Interviewer: The starting design is a 123-residue nanobody against large ribosomal subunit protein eL31 from the TACK group.

The target sequence is: MQTEKVAFTLERDYVITLRKAYWLGRSKRAKRAINIIKKFVERHLKTQDIVLDSKVNEFVWARSIEKPPRRIKIHVGLTKEKKAYVYLSQDTR

The binder starts as: QLQLQESGPGLVKPSETLSLTCTVSGGSIGIYGALWSWIRQPPGKGLEWIGHIDSSGTANYNPSLENRVTISVDTSKNQFSLKLSSVTAADTAVYYCARGLRFSGRPLGVVYRGQGTLVTVSS

Co-folded model of the target and the binder:
């Protein structure tokens, strides 16, 4: 069912390095990784109104301590109101 | 910038299979939350949703067409496709590929469409 239309004025793909978050324990690591992502988007798209899709959070809060992600691929859509929607992108190797 | 381009034969004989490909450029097809969609507009009529497929390969189809339609995605080629079998003159339409988006499981209603391609079903 198509109920509302959100139009993006700009869409960008980014790869963000998360290595610095892994200097911390797991719960602090996830919080720092989220902050890294939000600050990256804030700087590049000049907005503080950032919402992360649930898959981004799931990726960051992954429970594999031996193989934590060192980087994240995201797709970001920015609305006319300067709201940034952040999606997880699939690695298509 | 994101671009969607439909390709395929513009003429299909009755009873045969209509086959179209949508090539996605300027962005990845592998976005979690994307609904890669096919829509058509028969001459003089409104838009009809055919179906969509997500990045995991889960497809949903218009119930009126579901027995004849297959939508697939090829993430390595950044493409998704439509096959509509057993076509008749009623399937003559402009066919569009499009991207819808979900956010945290909820559809946003964001649609980005290609330019469309006319497919005529004729002997």
């Amino acid at each position: 069912m198509q109920t509302e239309k959100v139009a993006f004025t700009l869409e960008r793909d980014y790869v963000i390095t998360l290595r610095k978050a892994y200097w911390l324990g797991r719960s602090k690591r996830a919080k720092r990784a989220i902050n890294i992502i939000k600050k990256f988007v804030e700087r590049h798209l000049k907005t503080q109104d950032i919402v992360l899709d649930s898959k981004v959070n799931e990726f960051v809060w992954a429970r594999s301590i031996e193989k934590p992600p060192r980087r994240i691929k995201i797709h970001v859509g920015l609305t006319k109101e300067k709201k940034a929607y952040v999606y997880l992108s699939q690695d298509t190797r | 910038q994101l671009q969607l381009q439909e390709s395929g034969p513009g003429l299909v004989k009755p009873s045969e299979t209509l086959s179209l490909t949508c090539t996605v450029s300027g962005g990845s097809i592998g976005i979690y939350g994307a609904l890669w969609s096919w829509i058509r507009q028969p001459p003089g009529k409104g838009l009809e949703w055919i179906g969509h497929i997500d990045s995991s390969g889960t497809a949903n189809y218009n119930p009126s067409l579901e027995n004849r339609v297959t939508i697939s995605v090829d993430t390595s080629k950044n493409q998704f496709s439509l096959k509509l079998s057993s076509v008749t003159a009623a399937d003559t339409a402009v066919y569009y590929c499009a991207r819808g988006l979900r956010f945290s499981g909820r559809p946003l209603g964001v649609v980005y469409r290609g330019q469309g391609t006319l497919v005529t079903v004729s002997s």

How does it sit?

Designer: All structures and binding effects here are computed predictions, with no experimental measurements behind them. Numbering runs sequentially along each chain, without an antibody scheme.

In the binder's CDR1 loop, I31 rests against target H75 and Y87, while G30 and Y32 make backbone hydrogen bonds with target Q90 and L88, respectively. CDR3 covers target V6, F8, Y85 and Y87, and its R99 forms a salt bridge with target E11.

Interviewer: Binder L101 lies against target F8 and Y87. Does L101F make it bind better?

Designer: Yes, predicted binding goes up. F101 meets the same aromatic residues, and a ring probably fits them more fully. The pose shifts: binder W49 reaches target M1, while binder F103 leaves target L52, D53 and Y87. This mutant becomes the parent sequence, the base for further mutations.

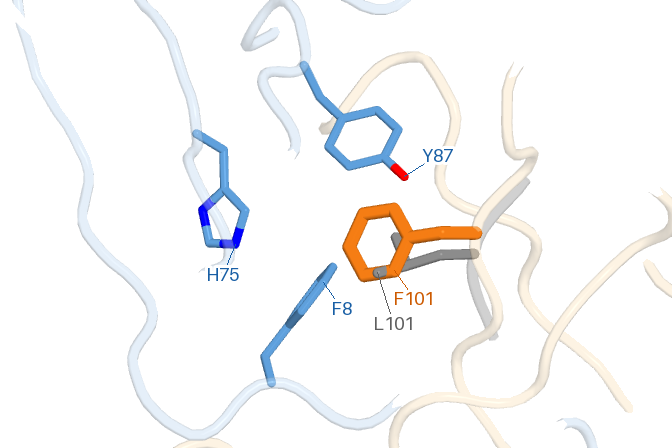
L101F beside target F8, H75 and Y87, with the old side chain gray, the new one orange and target residues blue. These views use one predicted model apiece and draw its polar contacts as dashes; the description keeps to bonds found in a majority of the models.

Interviewer: Binder Y32 touches target K55, L88, S89 and Q90, and binder F101 touches target F8 and Y87. How does Y32A/F101L alter recognition?

Designer: Predicted recognition worsens sharply, and no reliable pose emerges. Removing both rings probably weakens both loops' hold, though the share due to Y32A is unclear.

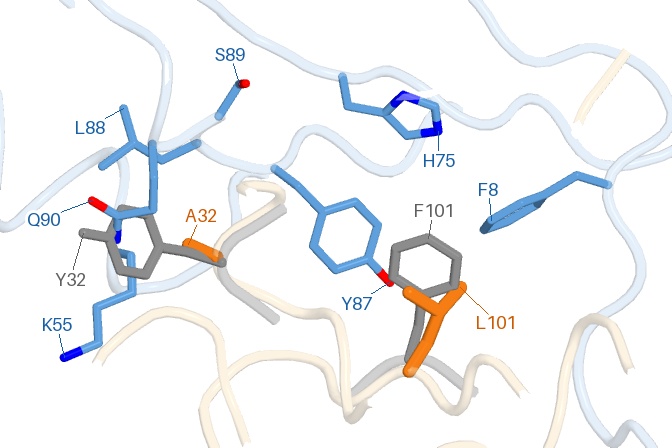
Y32A/F101L with target F8, K55, Y87, L88 and Q90.

Interviewer: Binder F103 now rests on target V6 and Y85, while binder V110 grazes target T3, E4 and V6. Does F103L/V110E enhance binding?

Designer: Yes, it enhances predicted binding, and both mutations join the parent sequence. L103 keeps the same partners, and E110 makes backbone hydrogen bonds with target E4 and V6. That pairing may explain the gain, but neither mutation can be credited alone.

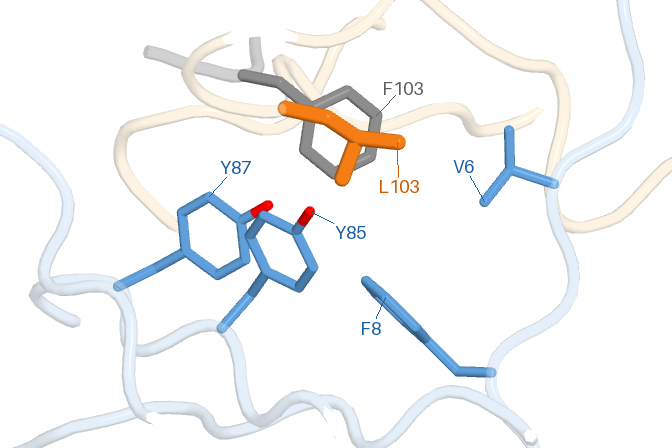
F103L among target V6, F8, Y85 and Y87.

Interviewer: Does Y32R, replacing the ring that lies against target K55, L88, S89 and Q90, improve binding?

Designer: No, it is predicted to bind worse. R32 keeps target K55 and L88, including the backbone bond, but loses the other two, and binder G30 loses its bond to target Q90. A flexible, positive side chain probably substitutes poorly for a flat ring beside a lysine.

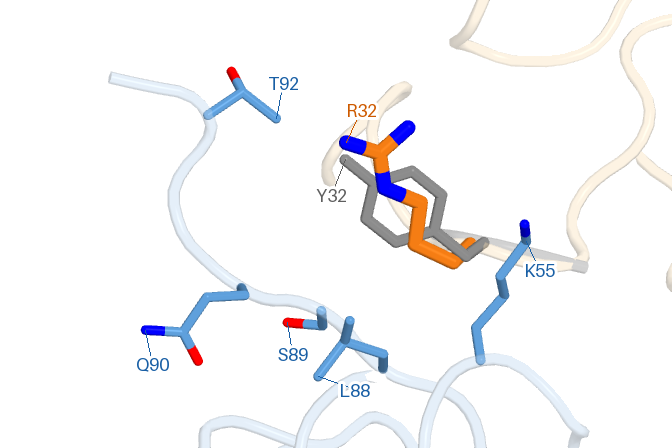
Y32R with target K55, L88, S89 and Q90.

Interviewer: Binder G33 only brushes target Y87. What does G33H do to recognition?

Designer: Modelled recognition becomes much worse, with no dependable placement of the binder. There may be no room for a side chain, or the loop may need glycine's backbone freedom.

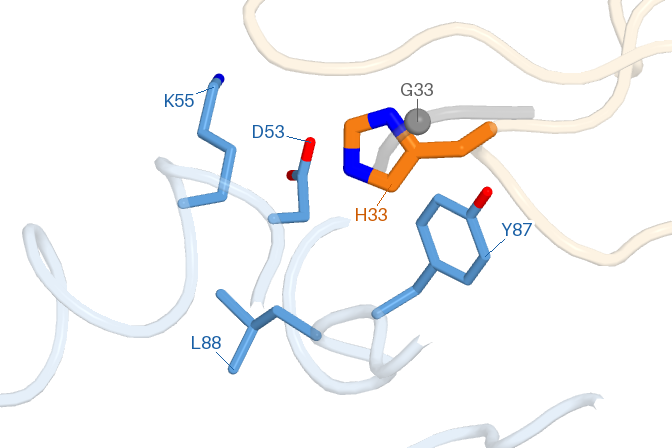
G33H near target D53, K55, Y87 and L88.

Interviewer: In the parent sequence, F101 now contacts target F8, H75 and Y87. Does F101P enhance binding?

Designer: No, it greatly reduces predicted binding and leaves the pose uncertain. Proline removes the aromatic surface and constrains the backbone, and either could disrupt CDR3.

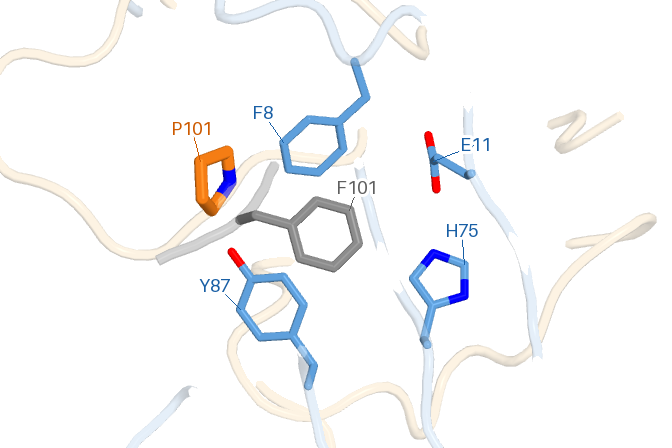
F101P laid onto the earlier design's pose, with target F8, E11, H75 and Y87.

Interviewer: Binder Y32 lies against target K55 and L88 through Q90, while binder P107 has no lasting contact. Does Y32W/P107N bind better?

Designer: No, it is expected to bind worse. W32 retains tyrosine's contacts, and N107 just grazes target E4. The contacts don't explain the loss, and either mutation could be responsible.

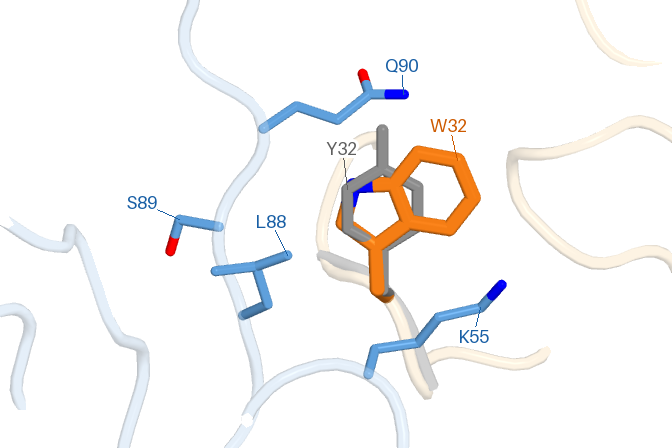
Y32W beside target K55, L88, S89 and Q90.

Interviewer: Binder E110 pairs its backbone with target E4 and V6. How does E110L alter recognition?

Designer: Predicted recognition worsens. Both hydrogen bonds disappear, leaving L110 skimming target E4, V6 and A7. Leucine has the same backbone groups, so glutamate probably helps indirectly, by positioning the loop for pairing.

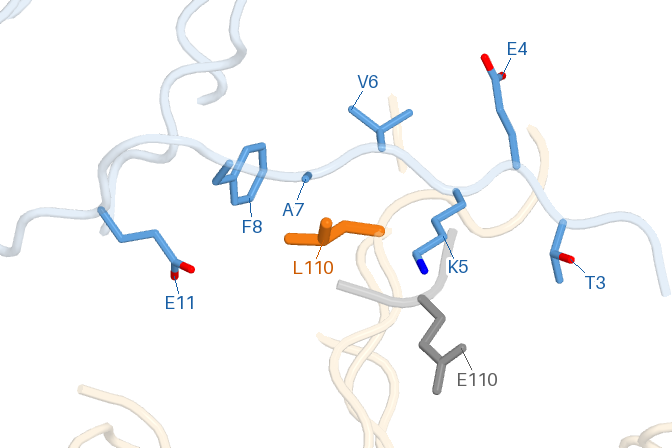
E110L along target T3 through F8.

Interviewer: Binder T58 has no stable contact, and binder L108 lightly touches target E4. Does T58N/L108R enhance binding?

Designer: No, predicted binding is essentially unaltered, so the parent sequence stays. N58 remains unengaged, R108 forms a salt bridge with target E4, and binder G109 gains a backbone bond to that residue. The cost of stripping water from the charges may offset their attraction.

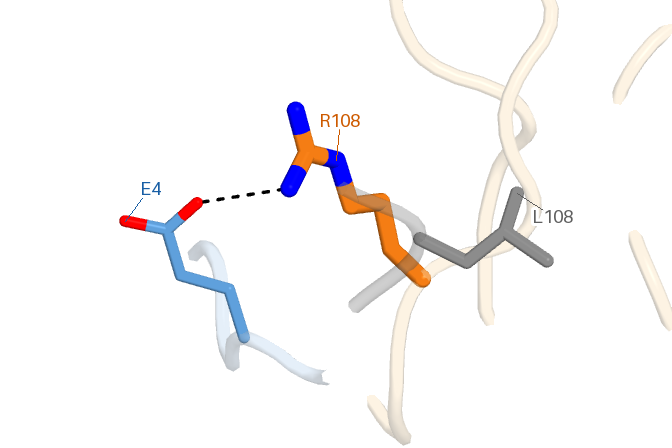
L108R beside target E4.

Interviewer: Binder I31 sits against target H75 and Y87. Does I31L improve binding?

Designer: No, it is predicted to bind far worse. L31 keeps target H75 but trades target Y87 for S89. Binder G30 and E110 lose backbone bonds to target Q90 and V6, respectively, and binder Y32 leaves target S89. Isoleucine branches closer to the backbone, and that shape seems to help seat the wider interface.

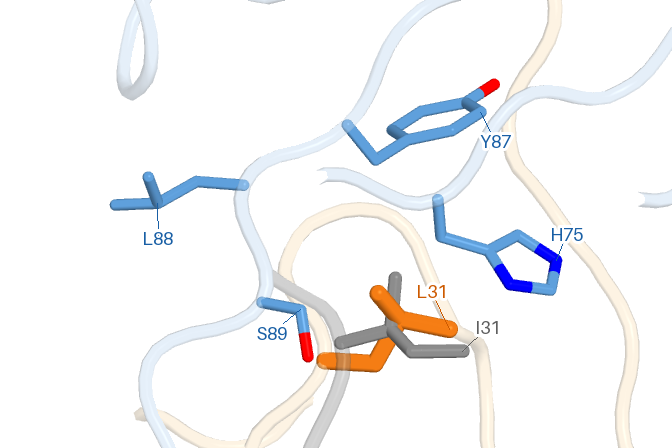
I31L with target H75, Y87, L88 and S89.

Interviewer: Binder S104 grazes target V51 and Y85, and binder P107 still lacks a steady partner. How does S104P/P107R change recognition?

Designer: Predicted recognition improves, and this mutant becomes the parent sequence. P104 rests on target Y85, while R107 lies against target E4 and V6 and hydrogen-bonds to target Y85. Binder L108 gains backbone bonds with target E4 and V6, and binder E110 reaches target F8, although contacts from binder Y32 to target S89 and binder W49 to target M1 go. Proline may stiffen the loop while arginine supplies reach, but their effects aren't separated.

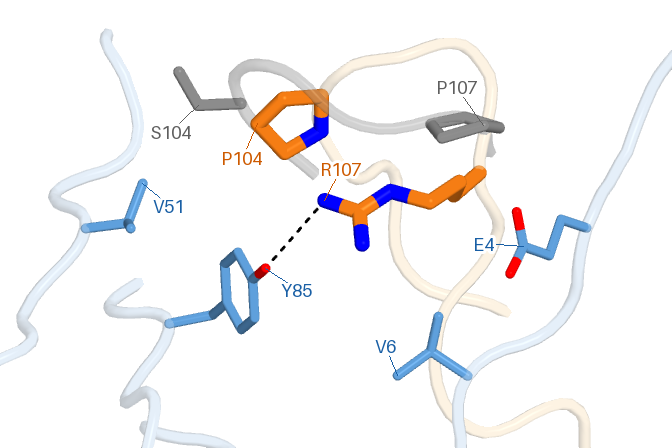
S104P/P107R with target E4, V6, V51 and Y85.

Interviewer: Binder F101 contacts target F8, H75 and Y87, and binder R107 engages target E4, V6 and Y85. Does F101L/R107L enhance binding?

Designer: No, it reduces computed binding. L101 loses target H75, L107 moves to target Q2, and binder L108 and E110 lose their backbone bonds with target V6. New contacts elsewhere, including binder P104 with target V51, apparently don't compensate. This fits the earlier preference for phenylalanine at 101, though R107L may contribute.

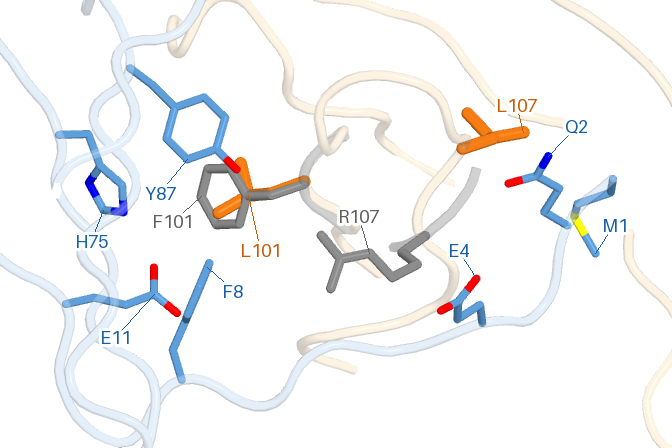
F101L/R107L with target Q2, E4, F8, H75 and Y87.

Interviewer: Binder R106 only skims target T3 and E4. Does R106H bind better?

Designer: No, predicted binding stays about the same, and the mutation isn't kept. H106 touches those residues just as lightly, suggesting that this side chain contributes little.

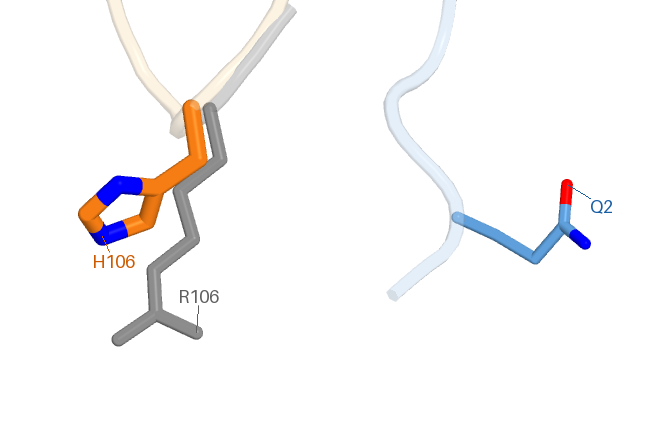
R106H near target Q2.

Interviewer: How does F101K, replacing the ring against target F8, H75 and Y87, alter recognition?

Designer: Predicted recognition worsens greatly, and no trustworthy pose remains. Lysine probably loses the ring packing while putting a charge into a largely nonpolar patch.

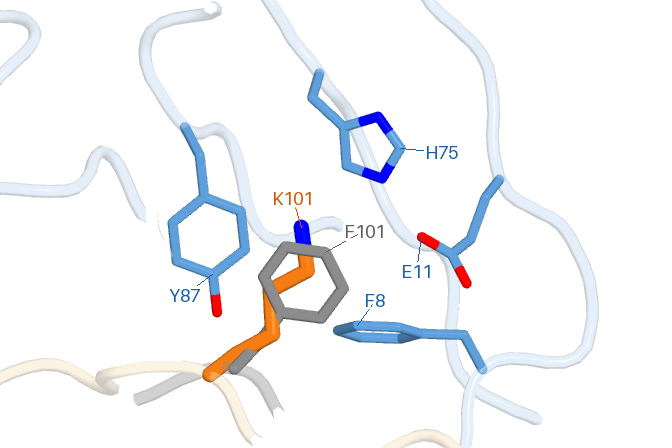
F101K with target F8, E11, H75 and Y87.

Interviewer: Binder R106 brushes target T3 and E4, while binder L108 rests on target T3 and pairs with the backbone of target E4 and V6. Does R106G/L108E enhance binding?

Designer: No, it lowers predicted binding. G106 has no steady contact, and E108 retains only the bond to target E4. Binder P104 and R107 leave target Y85, though they gain, respectively, contact with target V51 and a salt bridge to target E4. Binder V111 also leaves target K5. A looser loop or an acid near target E4 could be responsible.

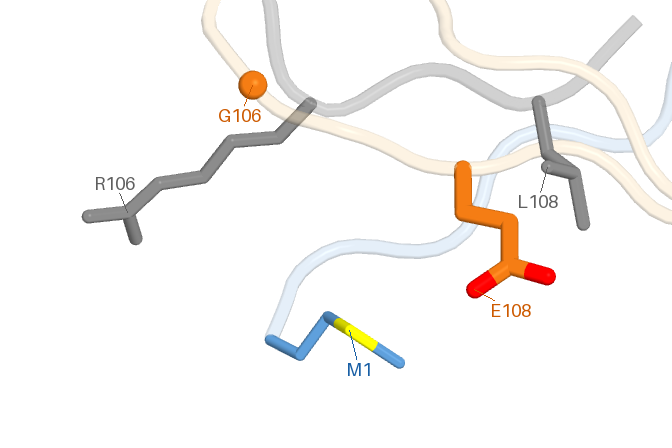
R106G/L108E with target M1, the old binder laid onto the new pose.

Interviewer: Binder G109 makes only glancing contact with target V6 and F8. Does G109T improve binding?

Designer: Yes, predicted binding goes up, and T109 enters the parent sequence. It settles against both residues, and binder E110 gains contact with target K5. Some hydrogen bonds go: binder R107 to target Y85, binder L108 to target V6, and binder E110 to target F8. Filling the space with a small branched side chain appears to outweigh them.

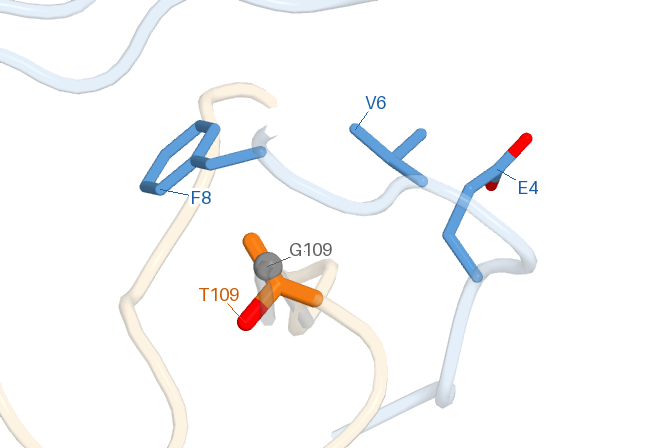
G109T beside target E4, V6 and F8.

Interviewer: In the binder's CDR2, S55 grazes target Q90 and S56 has no consistent partner. How does S55V/S56D alter recognition?

Designer: Modelled recognition improves, and both mutations are kept. V55 still only grazes target Q90, but D56 forms a salt bridge with target K55, and binder H52 meets target M1. The charge pair is a plausible cause, although no mutant isolates it.

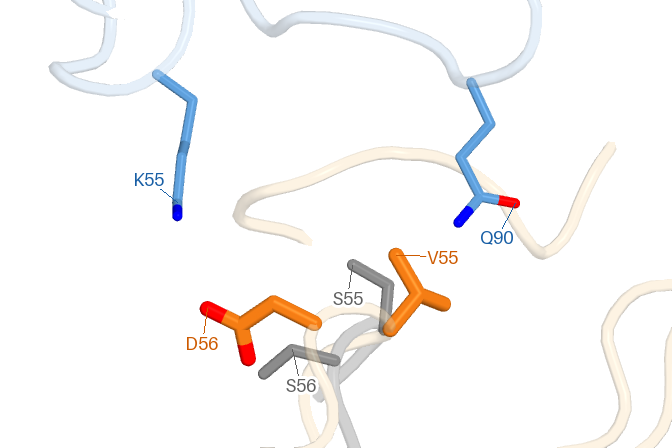
S55V/S56D with target K55 and Q90.

Interviewer: Which design comes out best overall?

Designer: The one carrying S55V/S56D/L101F/F103L/S104P/P107R/G109T/V110E. It is predicted to bind far better than the start, with a confidently modelled interface.

Its sequence is: QLQLQESGPGLVKPSETLSLTCTVSGGSIGIYGALWSWIRQPPGKGLEWIGHIDVDGTANYNPSLENRVTISVDTSKNQFSLKLSSVTAADTAVYYCARGFRLPGRRLTEVYRGQGTLVTVSS

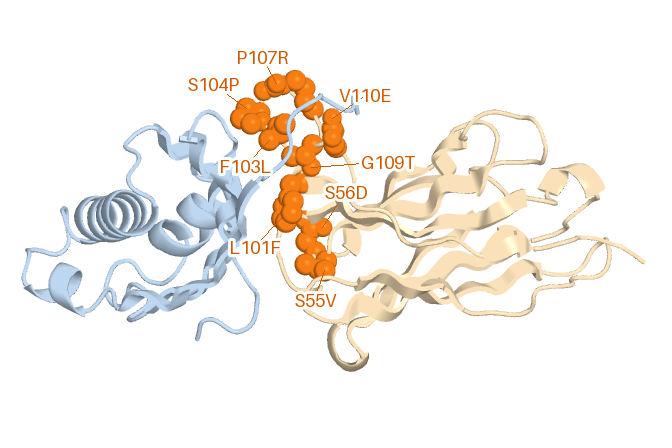
The whole final complex, with the target pale blue, the binder pale orange and side chains that differ from the start as orange spheres.

Interviewer: So what does this target want from a binder?

Designer: The predictions favor closely fitted nonpolar side chains around target F8, H75 and Y87, supplied by binder F101 and I31. Beside them, they favor binder Y32 against target K55, L88 and Q90, followed by glycine at 33.

They also favor a CDR3 whose backbone, at binder 108 and 110, pairs along target Q2, E4 and V6, with glutamate at 110 and a small threonine at 109 covering target V6 and F8. Binder L103, P104 and R107, along with D56 facing target K55, belong to the favored design too, but their support comes from paired mutations.

The predictions argue against leucine at binder 31 or 110, arginine at 32, histidine at 33, and leucine, proline or lysine at 101. They also caution against judging a mutant by its polar contacts alone: an added salt bridge can leave predicted binding unchanged, while added packing can accompany a gain even as hydrogen bonds are lost.